Side-chain edits in a minibinder against an ASCH domain-containing protein

The target is an ASCH domain-containing protein from Bacteria candidate phyla.

Target sequence: MCTHKMKLEREPFEKIIRGQKIIESRLYDEKRRQINIGDHIEFISIRNPSKKILTKVKALYRYDSFKDLFSDLPSDYFGSISKTELIREIKTFYSEDEERKYGVIGIKIELLK

Starting binder: MRIVIDLIIARYIIDEQPDGTFVVTVNYRRRPKPRKPHESIIELTREELAAFLRQVEEEEARQ

Predicted complex (target, then binder):
Amino acid sequence: MCTHKMKLEREPFEKIIRGQKIIESRLYDEKRRQINIGDHIEFISIRNPSKKILTKVKALYRYDSFKDLFSDLPSDYFGSISKTELIREIKTFYSEDEERKYGVIGIKIELLK
Amino acid sequence: MRIVIDLIIARYIIDEQPDGTFVVTVNYRRRPKPRKPHESIIELTREELAAFLRQVEEEEARQ
């Protein structure tokens, strides 16, 4: 069991706390390839680094693209009302070239108490 | 204990954990694309595993 540190913007960070978001989506880059089921992820708020939440990895879903990921799983698991908004938002963080190079991963989490 | 199930759409690997939960790895076959992930790895209770396997049986029957 390993603990991974990941940064989050304020809104997704707070959605995890409120139970409105249970899957985080990222590129399947070298750092994400290290994550295994049962590992812990400590999310750190970018805006307030003293705010941290600890989670457990419950599922890992690998896809070729964010479009496939958001189409296959319920959008509310990602903290959004629509896959259209999810796709629009994710394009602000990652390029299509990065997506093709790495693929993508959905990481299902459980807030630890 | 590990159980391996090879079906038309995917290979399912079921590993029992010491705490009585299960880690299920699903490796989807690439030919019956696209809407499925390459790989899913999911932690399930015994009850959730039973439900999961019923869904797998239903999906296999539609092939």

All structures and binding effects described here are computed predictions, not measurements.

Step 1 makes the edit P37L in the starting binder, which is the reference until a variant outranks it. Predicted affinity turns out about unchanged. Leucine rests against target Y63 as this loop proline does, although the binder shifts on the target. P37 stays.

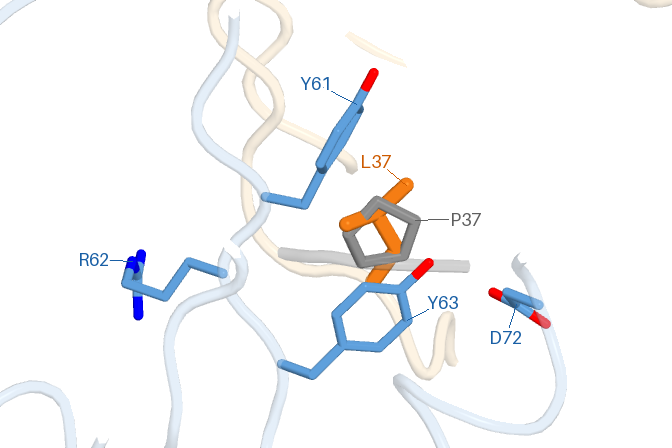
P37L, with the old side chain in gray, the new one in orange and target Y61, R62, Y63 and D72 in blue. These views use one predicted model apiece and draw its polar contacts as dashes; the discussion ignores those that don't recur across predictions.

Step 2, I41Y, ranks about level with the reference for predicted binding. In the binder's fourth strand, I41 lies against target I37 and forms a backbone hydrogen bond with target L60. Tyrosine holds no lasting contact and the binder docks differently, so the tie does not mean the interface is preserved. I41 stays.

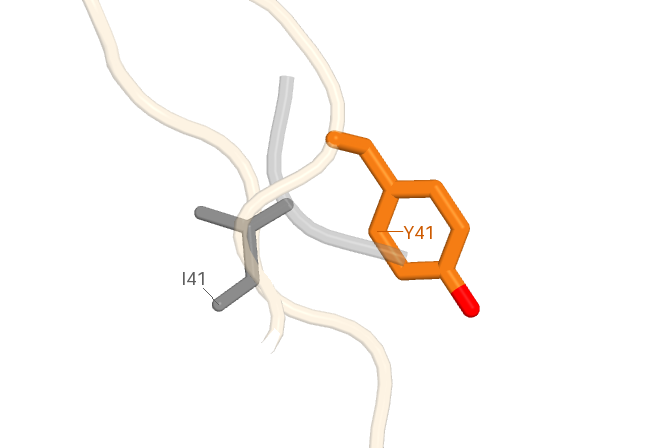
I41Y, with the old binder overlaid on the new pose.

In step 3, K36M is predicted to bind about as well as the reference. The loop lysine only grazes target Y63, and methionine finds no consistent partner, so there seems little to lose. The edit is dropped.

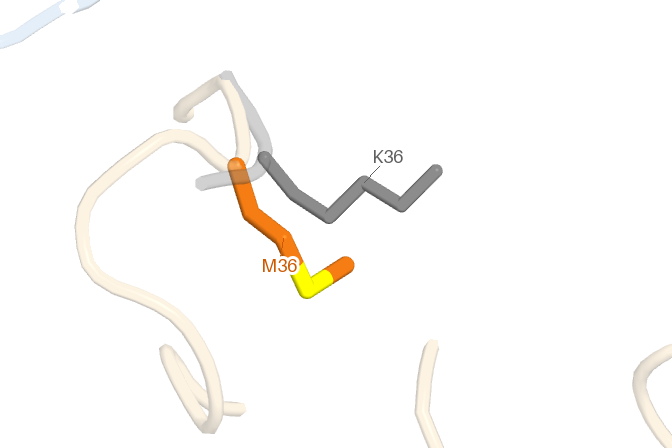
The K36M edit in close-up.

Step 4 is I42T, and computed affinity comes out much the same. In the fourth strand, isoleucine touches target A59 and Y61, while the smaller threonine reaches only A59. The Y61 contact apparently adds little in this background. I42 remains.

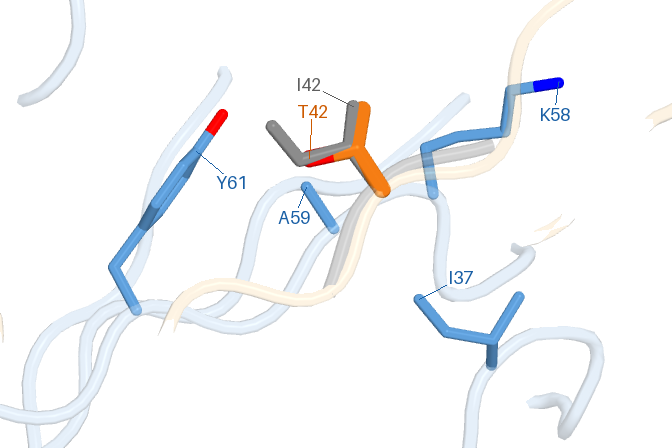
I42T beside target I37, K58, A59 and Y61.

Benchmarked against the reference, K36R in step 5 ranks higher for predicted binding. Arginine, like lysine, only brushes target Y63, so the contacts do not explain the gain. The K36R variant becomes the reference.

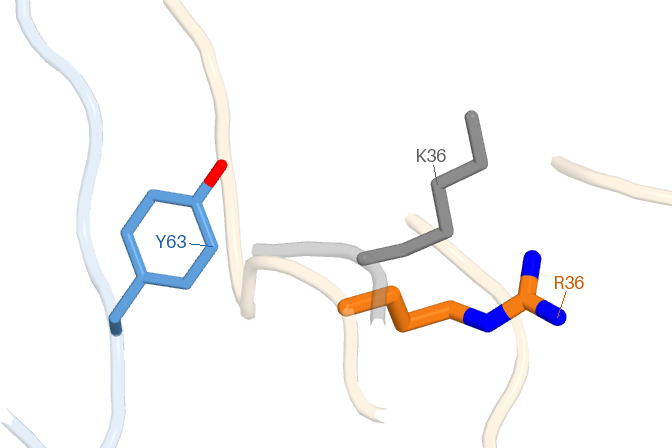
K36R beside target Y63.

Step 6, S40A, gives a stronger predicted binder. Both side chains sit against target Y61 from the fourth strand, and binder H38 stops packing against target R62. Removing the hydroxyl probably helps because a plain methyl group suits the aromatic surface better. S40A is carried forward with K36R.

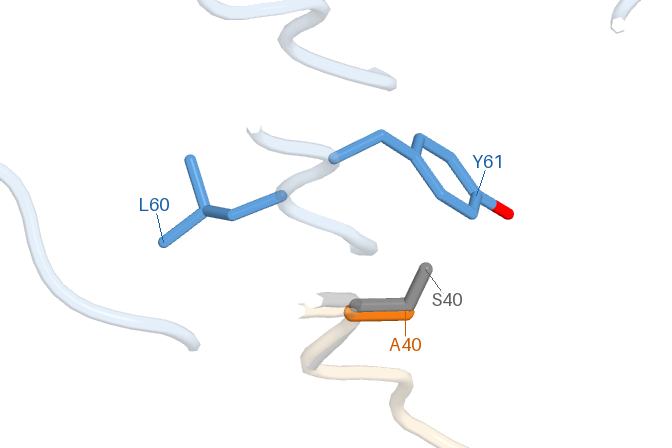
S40A with target L60 and Y61.

Following H38E in step 7, modelled affinity is about unchanged. Glutamate keeps the fourth strand's backbone hydrogen bond to target R62 and packs against R62 and D64. It gives up histidine's contact with target Y63 and hydrogen bond to D64, and puts a negative charge near that aspartate. The tie suggests that the backbone matters more here than the side chain. H38 stays.

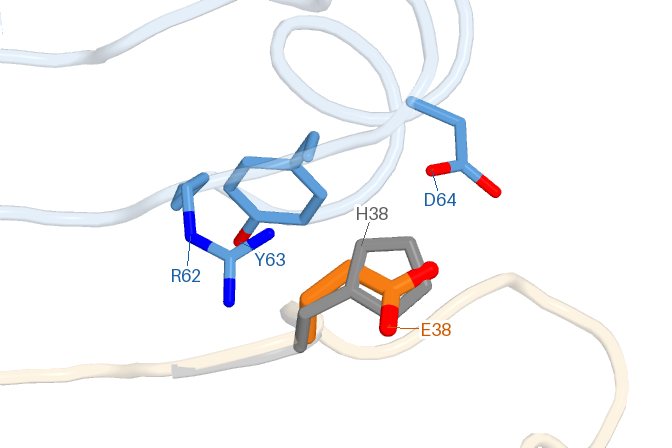
H38E with target R62, Y63 and D64.

Step 8, P37D, ranks below the reference for predicted binding. Proline's packing against target Y63 gives way to a glancing contact with target D64. Binder H38 also loses its backbone bond to target R62, along with its hydrogen bond and packing with D64. Since leucine is tolerated in step 1, a nonpolar contact seems more important than the proline ring itself. P37 is kept.

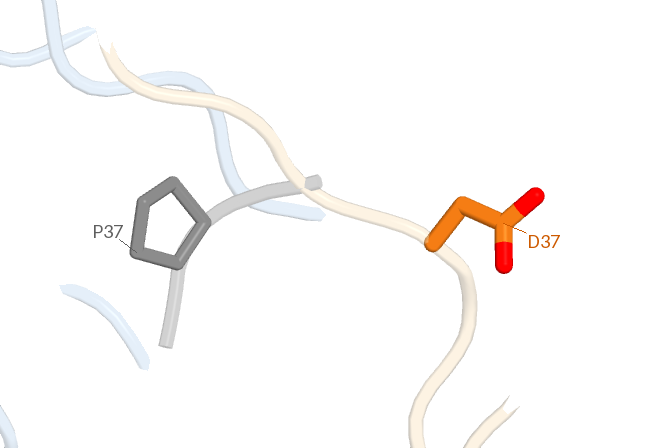
P37D, with the old binder superimposed on the new pose.

In step 9, V23I is an about equally effective binder in the predictions. Either residue reaches target I37 from the third strand, and the extra carbon brings no new partner. V23 remains.

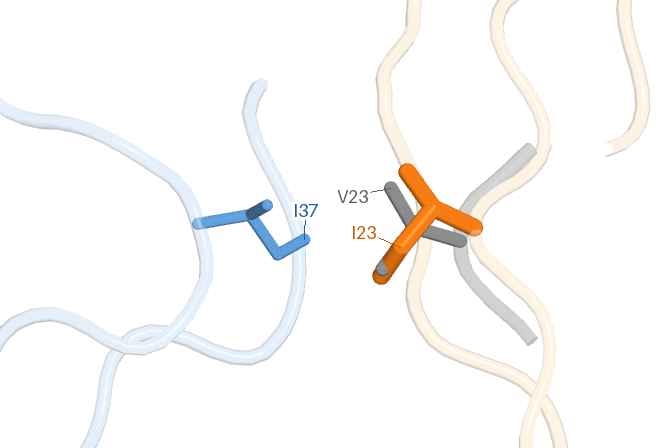
V23I next to target I37.

Step 10 is R31E, and expected affinity turns out about the same. The loop arginine skims target Y63, D64 and D68, whereas glutamate has no stable contact. Tolerance of a charge reversal suggests that this position is peripheral. The edit is not kept.

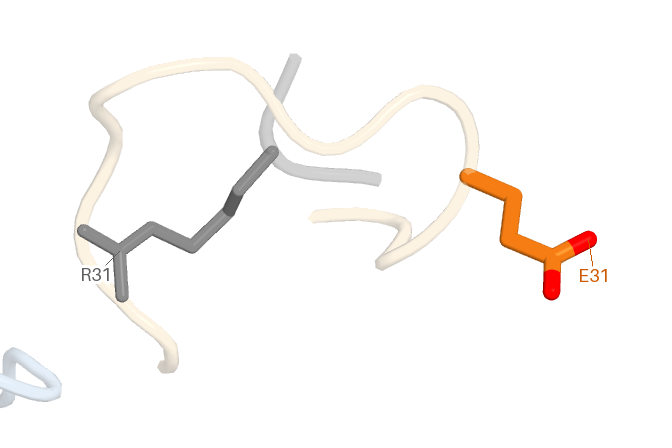
R31E, with the old binder aligned to the new pose.

Against the reference, R35I in step 11 ranks higher for computed binding. Arginine hardly reaches target D72, while isoleucine settles against D68 in a target helix, and binder P37 gains a contact with target Y61. A compact, branched hydrophobic residue may seat the loop better than a long charged one. The reference is now R35I/K36R/S40A.

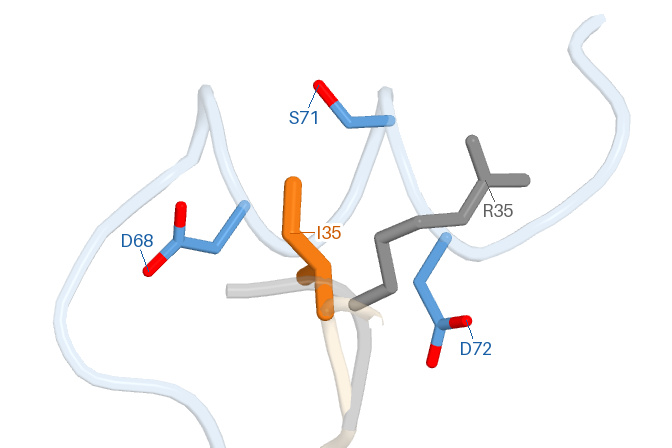
R35I with target D68, S71 and D72.

Step 12 applies I41Y to this reference, and the variant is a far weaker predicted binder. As in step 2, the packing with target I37 and the backbone bond to target L60 disappear, and the binder sits differently. The cost probably shows now because the improved reference has more to lose, so a tie in one background need not transfer to another. I41 stays.

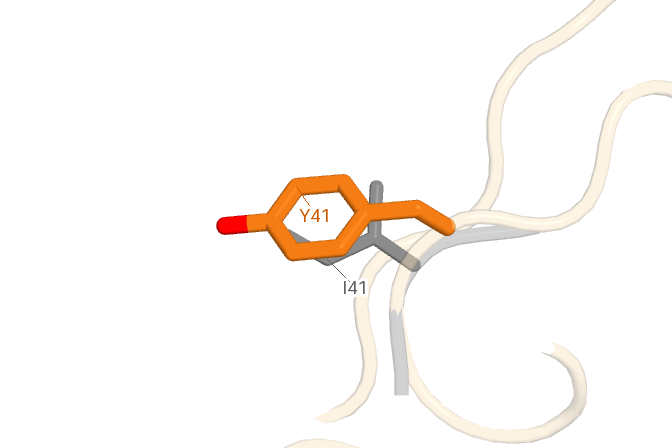
I41Y, with the old binder laid over the new pose.

After A40I in step 13, predicted affinity is lower. Isoleucine still meets target Y61, but binder P37 and I42 both lose touch with that ring, while binder H38 regains its packing with target R62. The larger side chain seems to keep its neighbours off Y61. A40 is retained.

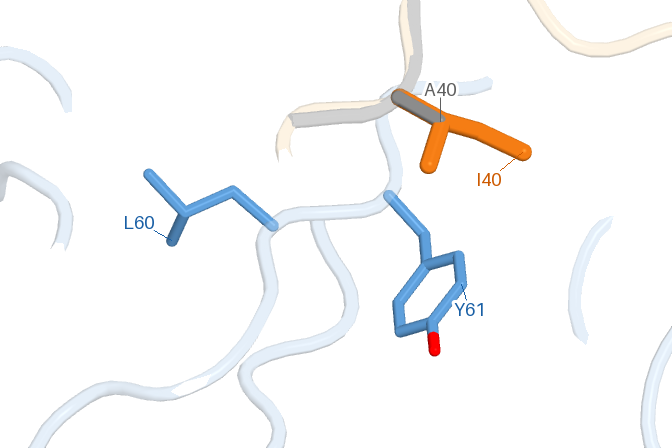
A40I beside target L60 and Y61.

Step 14, I41L, ranks far below the reference for modelled binding. Leucine keeps neither the contact with target I37 nor the backbone bond to target L60, and the binder adopts another pose. The two residues match in size and are similarly hydrophobic, which points to shape: isoleucine branches at the beta carbon, a feature that favors strands. The edit is discarded.

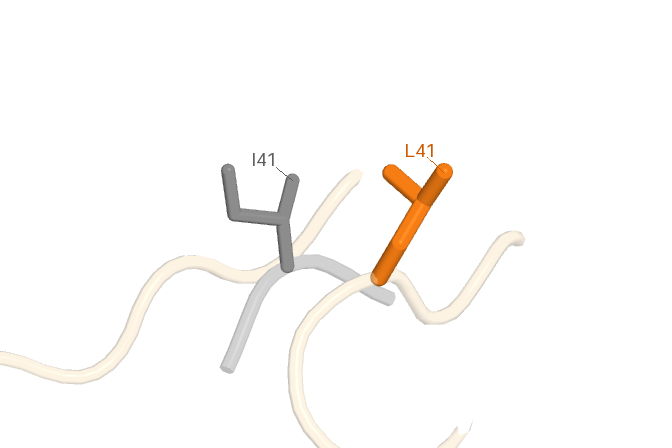
I41L, with the old binder overlaid on the new pose.

In step 15, A40Y is predicted to be a much weaker binder. Tyrosine contacts target Y61, but binder P37 and I42 again lose it, and binder E43 no longer packs against target K58. Together with A40I, this suggests a tight space where the penalty grows with bulk. A40 stays.

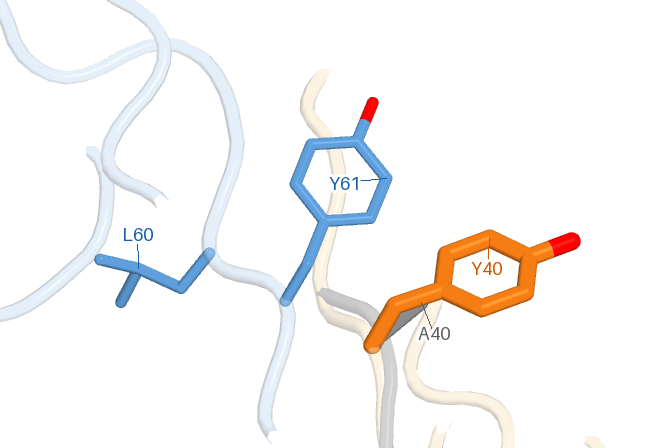
A40Y with target L60 and Y61.

Step 16 is I41T, and computed affinity turns out lower. Threonine preserves both the contact with target I37 and the backbone bond to target L60, and binder I35 picks up target D72. Its beta branch plausibly holds the strand in place, while its smaller, more polar side chain is a poorer partner for target I37. I41 is kept.

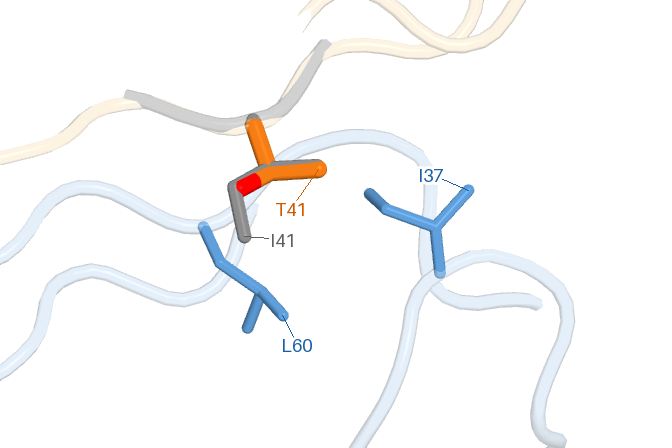
I41T next to target I37 and L60.

Compared with the reference, I35K in step 17 ranks lower for predicted binding. Lysine trades the packing against target D68 for faint contacts with target S71 and D72, and binder P37 loses target Y61. This resembles the original arginine, suggesting that packing is worth more here than positive charge, despite the nearby aspartates. I35 remains.

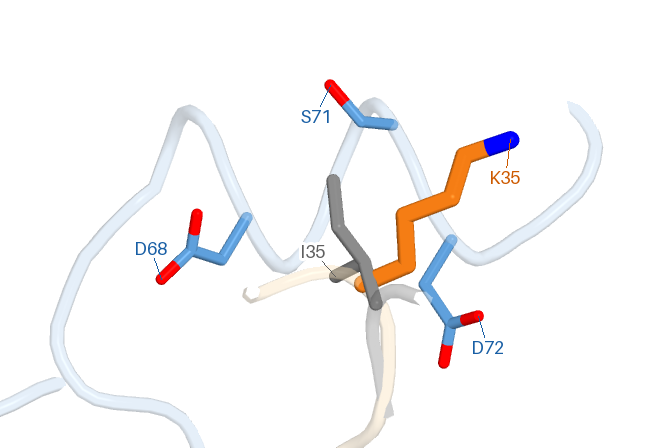
I35K with target D68, S71 and D72.

Step 18, I42W, gives a far weaker binder in the predictions. Isoleucine's contacts with target A59 and Y61 vanish, tryptophan forms no lasting replacement, and the binder docks another way. Given the earlier tolerance of threonine, the large ring system is probably too bulky for this site. I42 stays.

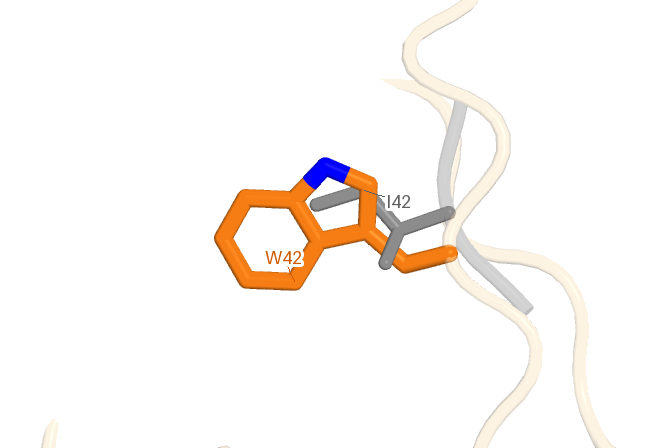
I42W, with the old binder superimposed on the new pose.

Following I41E in step 19, predicted affinity is far lower. The pose changes, and the position loses its hold on target I37 and L60. Glutamate is charged and has no beta branch, so it likely suits neither the hydrophobic partner nor the strand. The edit is dropped.

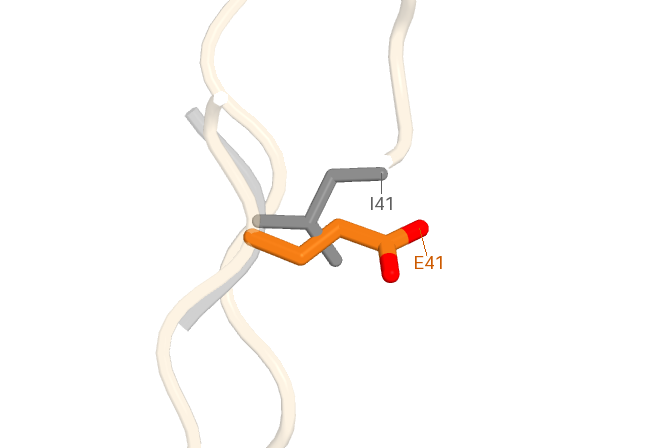
I41E, with the old binder aligned to the new pose.

The best design in the series is R35I/K36R/S40A. It ranks far above the start for predicted binding, and its interface is modelled with confidence.

Final binder: MRIVIDLIIARYIIDEQPDGTFVVTVNYRRRPKPIRPHEAIIELTREELAAFLRQVEEEEARQ

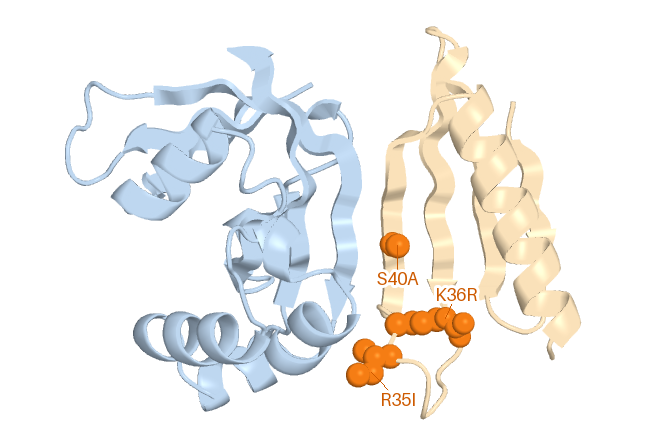
The whole final complex, with the target in pale blue, the binder in pale orange and the R35I/K36R/S40A side chains as orange spheres.

The predictions favor a binder that pairs a strand with the target's strand. Binder H38 and E39 form backbone hydrogen bonds with target R62, binder I41 with target L60, and binder E43 with target K58. The acidic side chain of E43 adds salt bridges to target K56 and K58, though no edit tests them. Binder position 41 does best with isoleucine, hydrophobic and beta-branched, against target I37, which valine or isoleucine at binder position 23 also covers.

Around target Y61 and Y63, the predictions favor nonpolar binder residues that leave room for one another: proline at 37, alanine at 40 and a moderately sized residue such as isoleucine at 42. In the binder's loop they prefer isoleucine at 35, against target D68, and arginine at 36, for no evident structural reason. The substitutions to avoid are bulk at 40, tryptophan at 42, aspartate at 37, long basic residues at 35, and every tested replacement for I41, especially those without a beta branch.